# A nanobody on the strands of a Gemmata TIGR03000 protein

The surface covered by this nanobody was a patch of β-strands and adjoining loops on a TIGR03000 domain-containing protein from Gemmata. Isoleucine and valine side chains lay there among lysines, glutamines and an aspartate. All structures and binding effects described here were inferred by computation, and none was observed experimentally.

Target sequence, possibly one domain of the protein: MLRWAHLAALTLAAFVLGQAVAADEKKGETLKTVIDVTHEFDKDKKKLTVTAVGQVPTGGWSGAKLTPRPTKEAPKDGIYEFDLTAVRPDGIVTQVISKVKATHIWENPPADIKGIKVYGADKGTKTIKFDK

Starting nanobody: QVQLVESGGGLVQAGGSLRLSCAASGYTSDIYIIGWFRQAPGKEREGVAAMSYNGDNPLYADSVKGRFTISRDKGKNTVYLQMDSLKPEDTATYYCAADLKDNDNGGYSQWGQGTQVTVSS

The predicted pose of the binder on its target:
């Protein structure tokens, strides 16, 4: 049933280190589909945690990353934009549509922020509005 | 808890069509991904099609692209697999499965019991 953890012995050691030390030289690709985006402010609203969940076509994807898009001007609608990427697996993988999760911690987020947009490729974009 | 019940399997001639249904019940707001898997005798289970439960983001195995369509009736909590241009190699037990919001392990956490599809030449 679950073959995604198949690389646990090798991948756990390497990818735990890769998460603590940037996984050098493997390029992530933009995921086609963002399933969900959630947010949480700390109690002082000095830190915003953004979590995105993406759909991937197989098991074995790694290095999921949620990266803010650079902008020169604050967005008029207060919706700040991100990309969700992950590293495609090499070698033998399970042929099971799976999910990945990435978190971005935003210290001192913009005071005007009203929402988050996480771009997928094509139609896979997800927007949430902080609200009410 | 989510329960999934498949229906619509049967015997069909090659070139024919079938529509499988998966009725979801219980806490269906917990579903992130829903999809169809199949397993032929002596083979590993494989993914066939899946979609985000609340979106229109289908993915298909290469072997079924252009022949199968996954869709959802939002009013009925029912997911369909329309299977057209069926081939004998599509013969398998077809399973509906869901990956839930609170599943932090890999894979799909809820499974139906399966429905048999047999394609004769």
């Amino acid at each position: 049933m679950l073959r995604w953890a198949h690389l646990a012995a090798l991948t756990l050691a390497a990818f735990v280190l890769g998460q603590a030390v940037a996984a050098d030289e493997k390029k992530g690709e933009t995921l086609k589909t963002v399933i969900d985006v959630t947010h949480e402010f700390d109690k002082d609203k000095k830190k915003l945690t953004v979590t995105a969940v993406g759909q991937v076509p197989t098991g074995g994807w790694s290095g999921a990353k949620l990266t803010p898009r650079p902008t020169k001007e604050a967005p008029k609608d207060g919706i700040y934009e991100f990309d969700l990427t992950a590293v495609r697996p090499d070698g033998i993988v399970t042929q099971v549509i799976s999910k990945v999760k990435a978190t971005h911690i935003w210290e001192n987020p913009p005071a005007d922020i009203k929402g988050i947009k996480v771009y997928g490729a094509d139609k896979g974009t997800k927007t949430i509005k902080f609200d009410k | 808890q989510v329960q999934l019940v498949e229906s619509g399997g049967g015997l069909v001639q090659a070139g024919g069509s079938l529509r499988l249904s998966c009725a979801a019940s219980g806490y269906t707001s917990d579903i992130y991904i829903i999809g169809w898997f199949r397993q032929a005798p002596g083979k590993e289970r494989e993914g066939v099609a899946a979609m985000s439960y609340n979106g229109d983001n289908p993915l298909y195995a290469d072997s079924v692209k252009g022949r199968f369509t996954i869709s959802r009736d939002k009013g009925k909590n029912t997911v369909y697999l329309q299977m057209d241009s069926l081939k004998p190699e599509d013969t398998a037990t077809y399973y509906c499965a869901a990956d839930l919001k609170d599943n932090d392990n890999g894979g799909y956490s809820q499974w139906g019991q399966g429905t048999q599809v047999t394609v004769s030449s």

Residues are numbered sequentially along each chain, with no antibody numbering scheme. At the start, the binder's CDR1 loop lay against target Ile35, Asp36, Val53 and Lys99. CDR2 met target Thr33, Gln55, Pro57 and Ile97, while CDR3 ran from target Val96 to Lys101. Framework residues reached target Gln95 and Val96. Each mutant was made from the best design so far and compared with it.

## The center of the patch, around target Ile97

The first mutant, Met51→Phe in CDR2, outperformed the starting design in silico and was carried forward. Methionine had only grazed target Gln55, and phenylalanine added just a light touch on target Ile97. Elsewhere, binder Ile33 gained packing against target Ser98, and binder Asn57 exchanged packing on target Thr33 for a hydrogen bond. With so little direct contact, the ring may have helped by repositioning its neighbors.

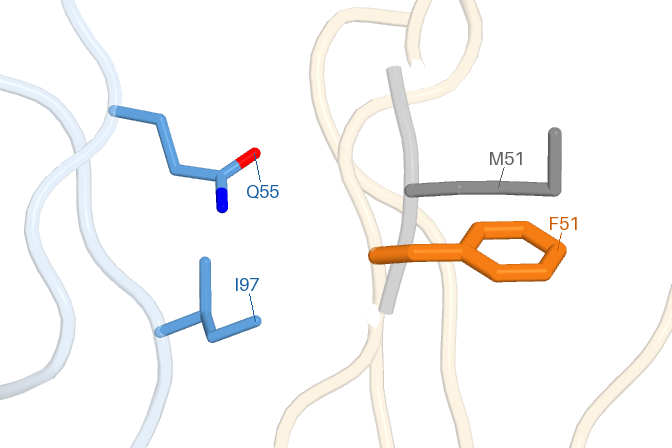
Met51→Phe beside target Gln55 and Ile97, with the old side chain gray, the new one orange and target residues blue. The close-ups each come from a single predicted structure, whose polar contacts are dashed; some don't hold up in repeat predictions, and the text doesn't count them.

A mutant combining Tyr32→Asp in CDR1, Pro58→Thr in CDR2 and Asp99→Phe in CDR3 scored far below the best design so far. No reliable bound arrangement emerged. Binder Tyr32 had packed against target Ile35, Asp36, Val53 and Lys99 and hydrogen-bonded to Asp36, so aspartate there would replace a broad ring with a charge likely to repel Asp36. Phenylalanine could not keep binder Asp99's salt bridge to target Lys99, while binder Pro58 had made no lasting contact. The three effects could not be separated.

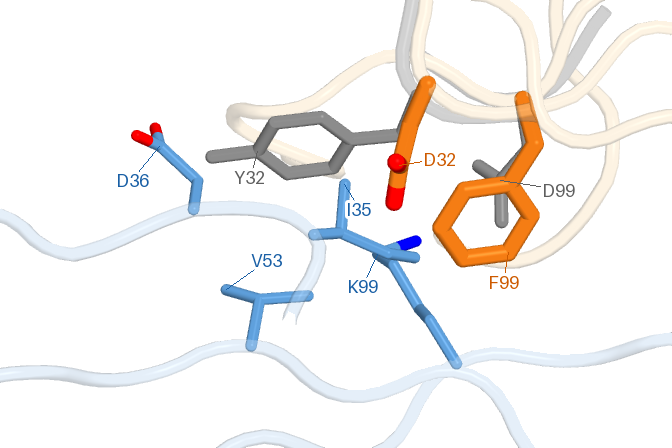
Tyr32→Asp and Asp99→Phe overlaid on the earlier pose, with target Ile35, Asp36, Val53 and Lys99.

Ile33→Met in CDR1 was computed to be strongly unfavorable, and the complex could not be modelled with confidence. The isoleucine had rested on target Ile35, Ile97, Ser98 and Lys99. Methionine is also hydrophobic, but longer and unbranched, and may have fitted poorly with the surrounding loops as they then stood.

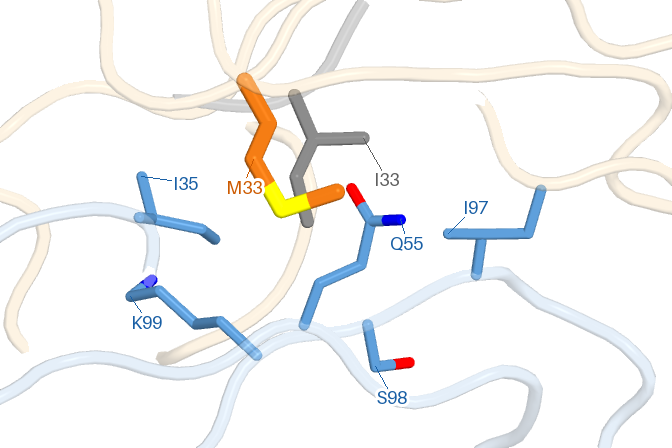
Ile33→Met among target Ile35, Gln55, Ile97, Ser98 and Lys99.

When Ile33→Met was joined by Leu59→Pro in CDR2 and Gly106→Thr in CDR3, predicted affinity increased, and all three edits were kept. Binder Met33 retained target Ile97, Ser98 and Lys99 but traded Ile35 for Gln55. Proline gave up the leucine's packing on target Pro57 and Ile97, and binder position 106 had no stable contact before or after.

The binder also shifted on the target. Its Asn54 now packed on target Ile35, and its Asp56 hydrogen-bonded to target Thr33 and Gln55, replacing bonds made by binder Ser52 and Asn57. Since methionine alone had fared badly, one or both companion edits probably allowed a pose that accommodated it.

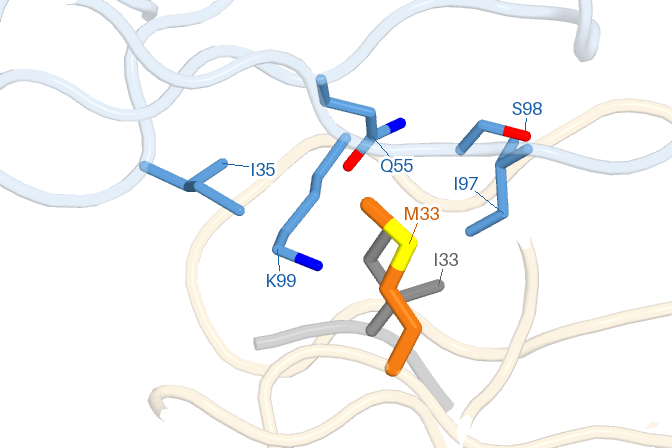
Ile33→Met with target Ile35, Gln55, Ile97, Ser98 and Lys99.

The mutant pairing Phe51→Tyr with Tyr108→Phe underperformed by a wide margin in silico, leaving the binder's placement uncertain. Binder Tyr108, in CDR3, had packed on target Val96 and hydrogen-bonded to the backbone of target Ile97, a bond that phenylalanine's ring cannot make. Binder Phe51 had only brushed Ile97, and an added hydroxyl may have lacked room or a partner. Either edit could have been responsible.

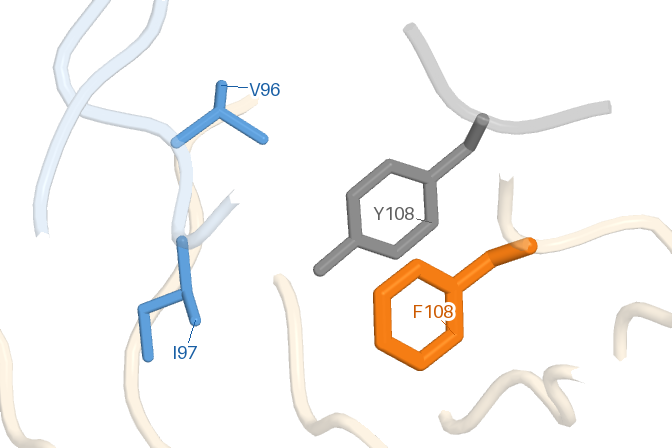
Tyr108→Phe next to target Val96 and Ile97.

## The flanks at target Lys101 and Ile35

Two CDR3 edits, Leu100→Gly and Asn103→Gly, together scored above the best design so far and were retained. Binder position 100 touched target Lys99 only lightly with either residue, while the backbone hydrogen bond from position 103 moved from target Lys99 to Lys101. Binder Asp104 lost its salt bridge to target Lys101 but gained a backbone bond to Lys99. Binder Asn105 now packed on target Val100 and bonded to the backbone of target Lys101, and binder Met33 left target Gln55.

Glycine permits backbone angles that other residues resist, so the pair plausibly let the loop settle along this strand. Neither edit was tested separately.

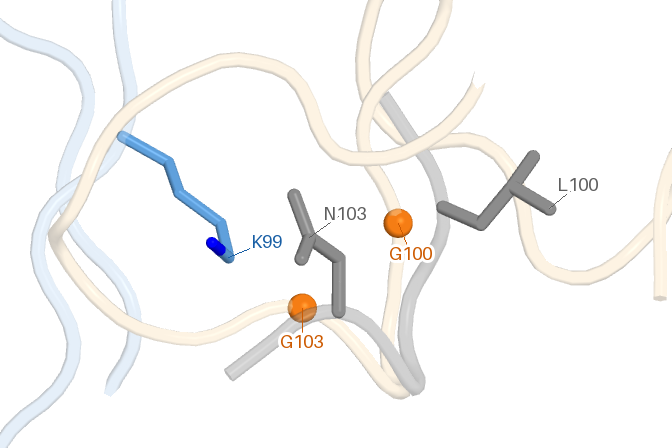
Leu100→Gly and Asn103→Gly near target Lys99.

Asn54→His in CDR2 left predicted affinity essentially unchanged and was not adopted. Histidine preserved the packing on target Ile35 but lost the asparagine's hydrogen bond to that residue's backbone. Either the bond contributed little or the larger ring compensated for it.

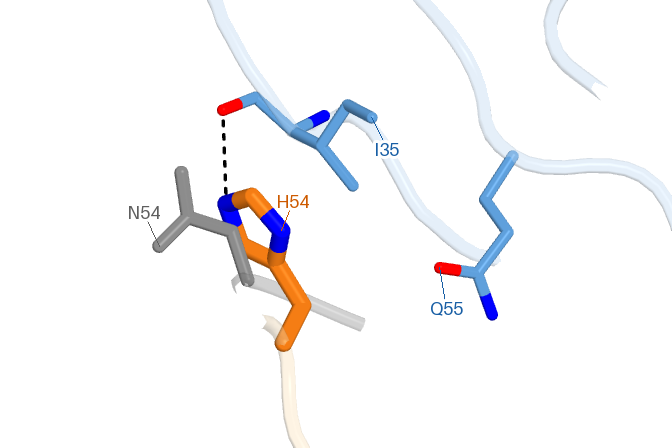
Asn54→His beside target Ile35 and Gln55.

Lys101→Asp with Asn105→Val, both in the binder's CDR3, was expected to reduce affinity sharply, and no credible complex was obtained. Binder Lys101 had made a backbone hydrogen bond to target Lys101, while binder Asn105 had packed on target Val100 and Lys101 and bonded to the latter's backbone. Valine lacks the amide for that bond, and the charge reversal may have disturbed the loop, but this mutant could not distinguish the two.

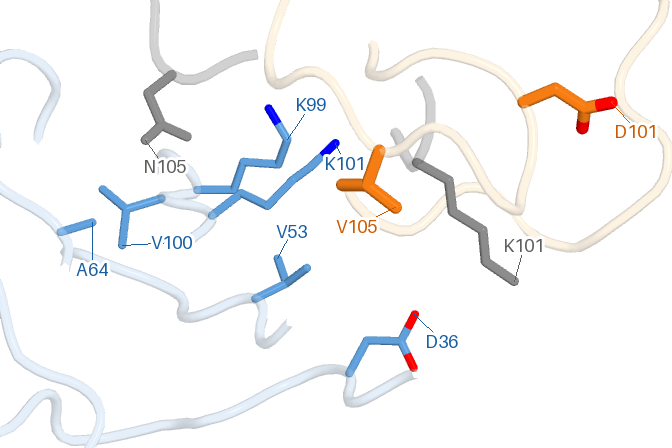
Lys101→Asp and Asn105→Val superposed on the earlier pose, with target Asp36, Lys99, Val100 and Lys101.

## The surface around target Asp36

The mutant carrying Tyr32→Met and the CDR2 edit Asp56→Ser fell far below the best design so far, with no dependable pose. Methionine could offer hydrophobic contact to target Ile35 and Val53, but not the tyrosine's flat ring or its hydrogen bond to target Asp36. Serine may also have been too short to keep binder Asp56's bond to target Thr33.

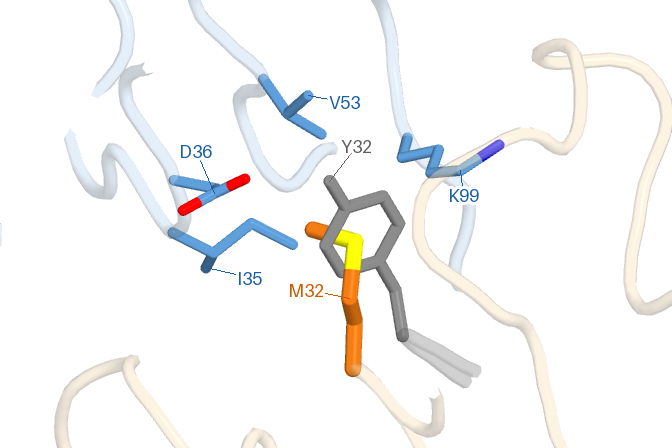
Tyr32→Met among target Ile35, Asp36, Val53 and Lys99.

With Tyr32→Arg alone, predicted affinity decreased steeply, and the binder could not be placed reliably. Arginine could in principle pair with target Asp36, but it would also bring positive charge close to target Lys99 and cover Ile35 and Val53 less well. This suggested that the site needed the tyrosine's shape as well as a hydrogen-bond donor.

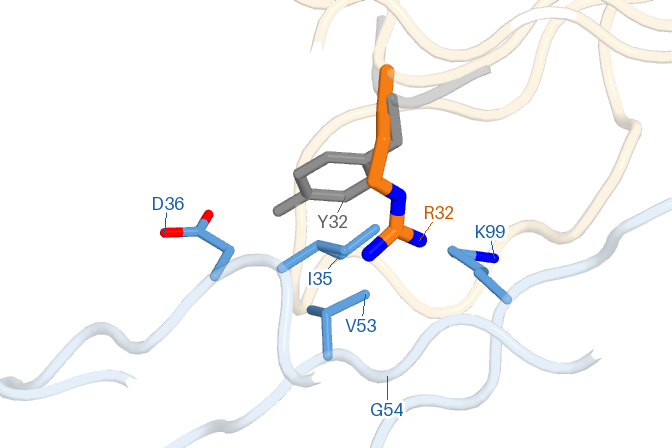
Tyr32→Arg laid onto the earlier pose, with target Ile35, Asp36, Val53 and Lys99.

The binder edits Tyr32→Phe, Asp99→Gln and Lys101→Asn were jointly computed to be highly unfavorable. No convincing complex resulted. Phenylalanine kept the ring but lacked the hydroxyl for target Asp36, and neutral glutamine could not form the salt bridge to target Lys99. Asparagine also removed a charge from a position whose backbone had bonded to target Lys101. Whether a ring alone would suffice at binder position 32 remained open.

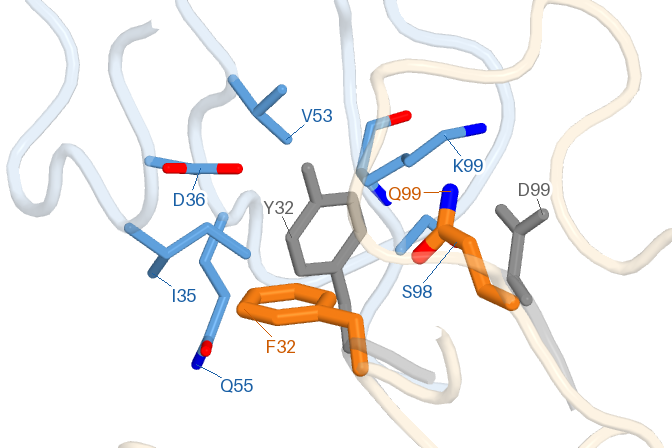
Tyr32→Phe and Asp99→Gln on the earlier pose, with target Ile35, Asp36, Val53 and Lys99.

## CDR3 along target Ile97 to Lys101

Gly103→Leu together with Asp104→Tyr greatly underperformed in silico and gave no trustworthy pose. The original binder residues had made backbone hydrogen bonds to target Lys101 and Lys99, respectively. Bulky replacements may have crowded the loop out of that conformation, and tyrosine also removed a negative charge near the two lysines.

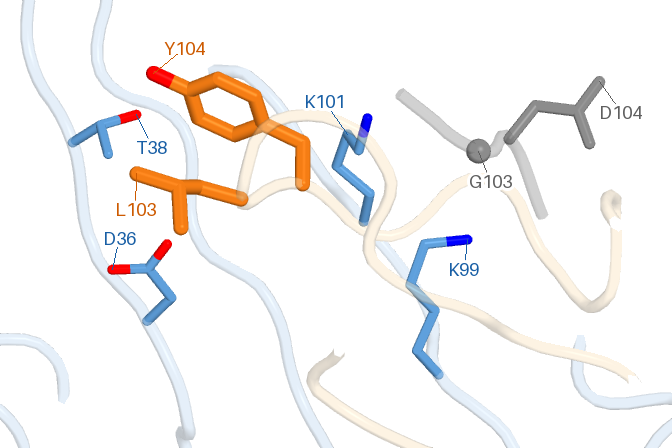
Gly103→Leu and Asp104→Tyr overlaid on the earlier pose, with target Asp36, Thr38, Lys99 and Lys101.

A mutant with Gly55→Ala in CDR2, Asp99→Glu and Tyr108→Phe scored much lower than the best design so far, its binding mode unresolved. Binder Gly55 had skimmed target Thr33, Ile35 and Gln55, where even a methyl group might strain the turn. Glutamate kept the charge for target Lys99 but lengthened its reach, and phenylalanine again could not bond to the backbone of target Ile97. None of these costs was isolated.

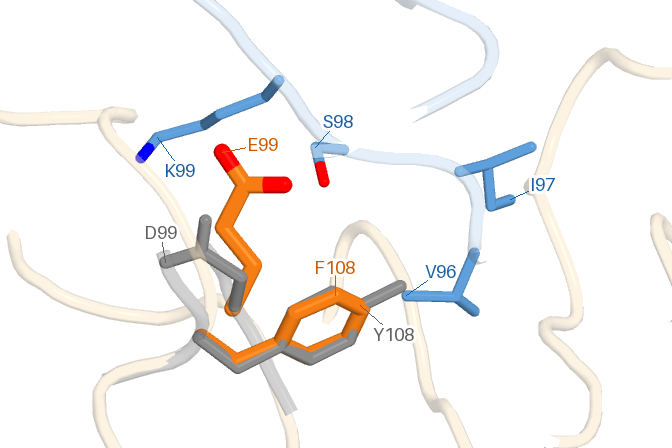
Asp99→Glu and Tyr108→Phe superposed on the earlier pose, with target Val96, Ile97, Ser98 and Lys99.

Lys101→Asp by itself in the binder was expected to reduce affinity greatly, and no well-defined complex formed in the model. The lysine's bond to target Lys101 had come from its backbone, which aspartate also has, so that contact did not explain the result. Repulsion from target Asp36 or a change in loop shape was possible. This edit alone could have accounted for the earlier loss alongside Asn105→Val.

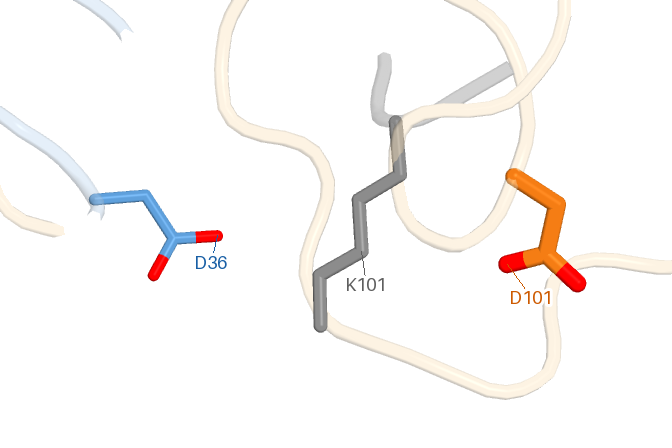
Binder Lys101→Asp laid onto the earlier pose, with target Asp36.

Asn105→His was likewise computed to be very unfavorable and left the pose in doubt. The small amide had fitted against target Val100 and Lys101 while bonding to the latter's backbone. Histidine can also form hydrogen bonds, but its larger ring probably could not reproduce that geometry.

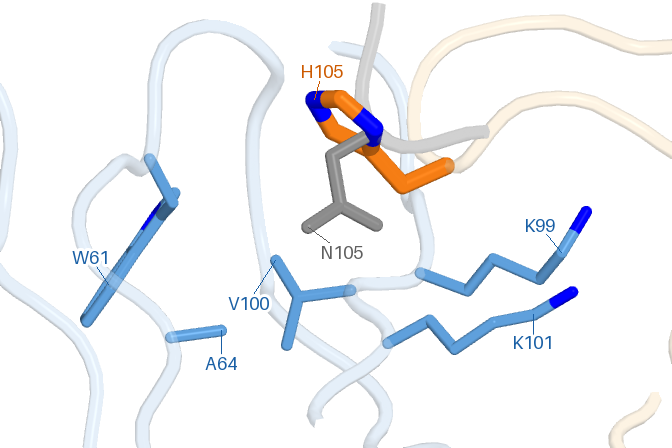
Asn105→His with target Trp61, Ala64, Lys99, Val100 and Lys101.

## The interface as a whole

The best design overall carried Ile33→Met, Met51→Phe, Leu59→Pro, Leu100→Gly, Asn103→Gly and Gly106→Thr. It far outperformed the starting nanobody in silico, although its interface was predicted with only moderate confidence.

Final nanobody: QVQLVESGGGLVQAGGSLRLSCAASGYTSDIYMIGWFRQAPGKEREGVAAFSYNGDNPPYADSVKGRFTISRDKGKNTVYLQMDSLKPEDTATYYCAADGKDGDNTGYSQWGQGTQVTVSS

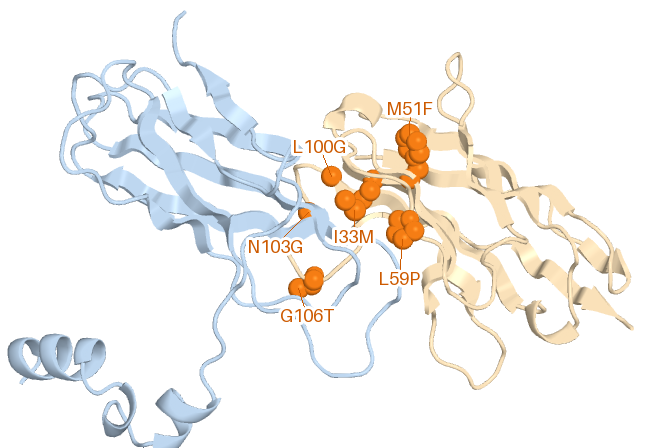
The final complex, with the target pale blue, the binder pale orange and the side chains that differ from the start as orange spheres.

The predictions favored a binder that combined hydrophobic cover with precisely placed hydrogen bonds. In the final model, binder Tyr32 spanned target Ile35, Val53 and Lys99 and bonded to Asp36. Binder Met33, Ala50 and Pro59 packed on target Ile97, and framework Phe37 covered target Thr94 and Val96. Methionine at position 33 was favored only alongside its companion edits, whereas phenylalanine at 51 helped on its own. Small polar residues at binder positions 52, 54 and 56 met target Gln55, Ile35 and Thr33, with histidine tolerated at 54.

In CDR3, the predictions favored the glycine pair at 100 and 103, lysine at 101 and a compact amide at 105, in a loop whose backbone bonded to target Lys99 and Lys101. They also supported keeping binder Asp99 for its salt bridge and Tyr108 for its bond to target Ile97, though both were changed only in combinations. The clearest substitutions to avoid were arginine at binder position 32, aspartate at 101 and histidine at 105, followed by bulky side chains at 103 and 104 together.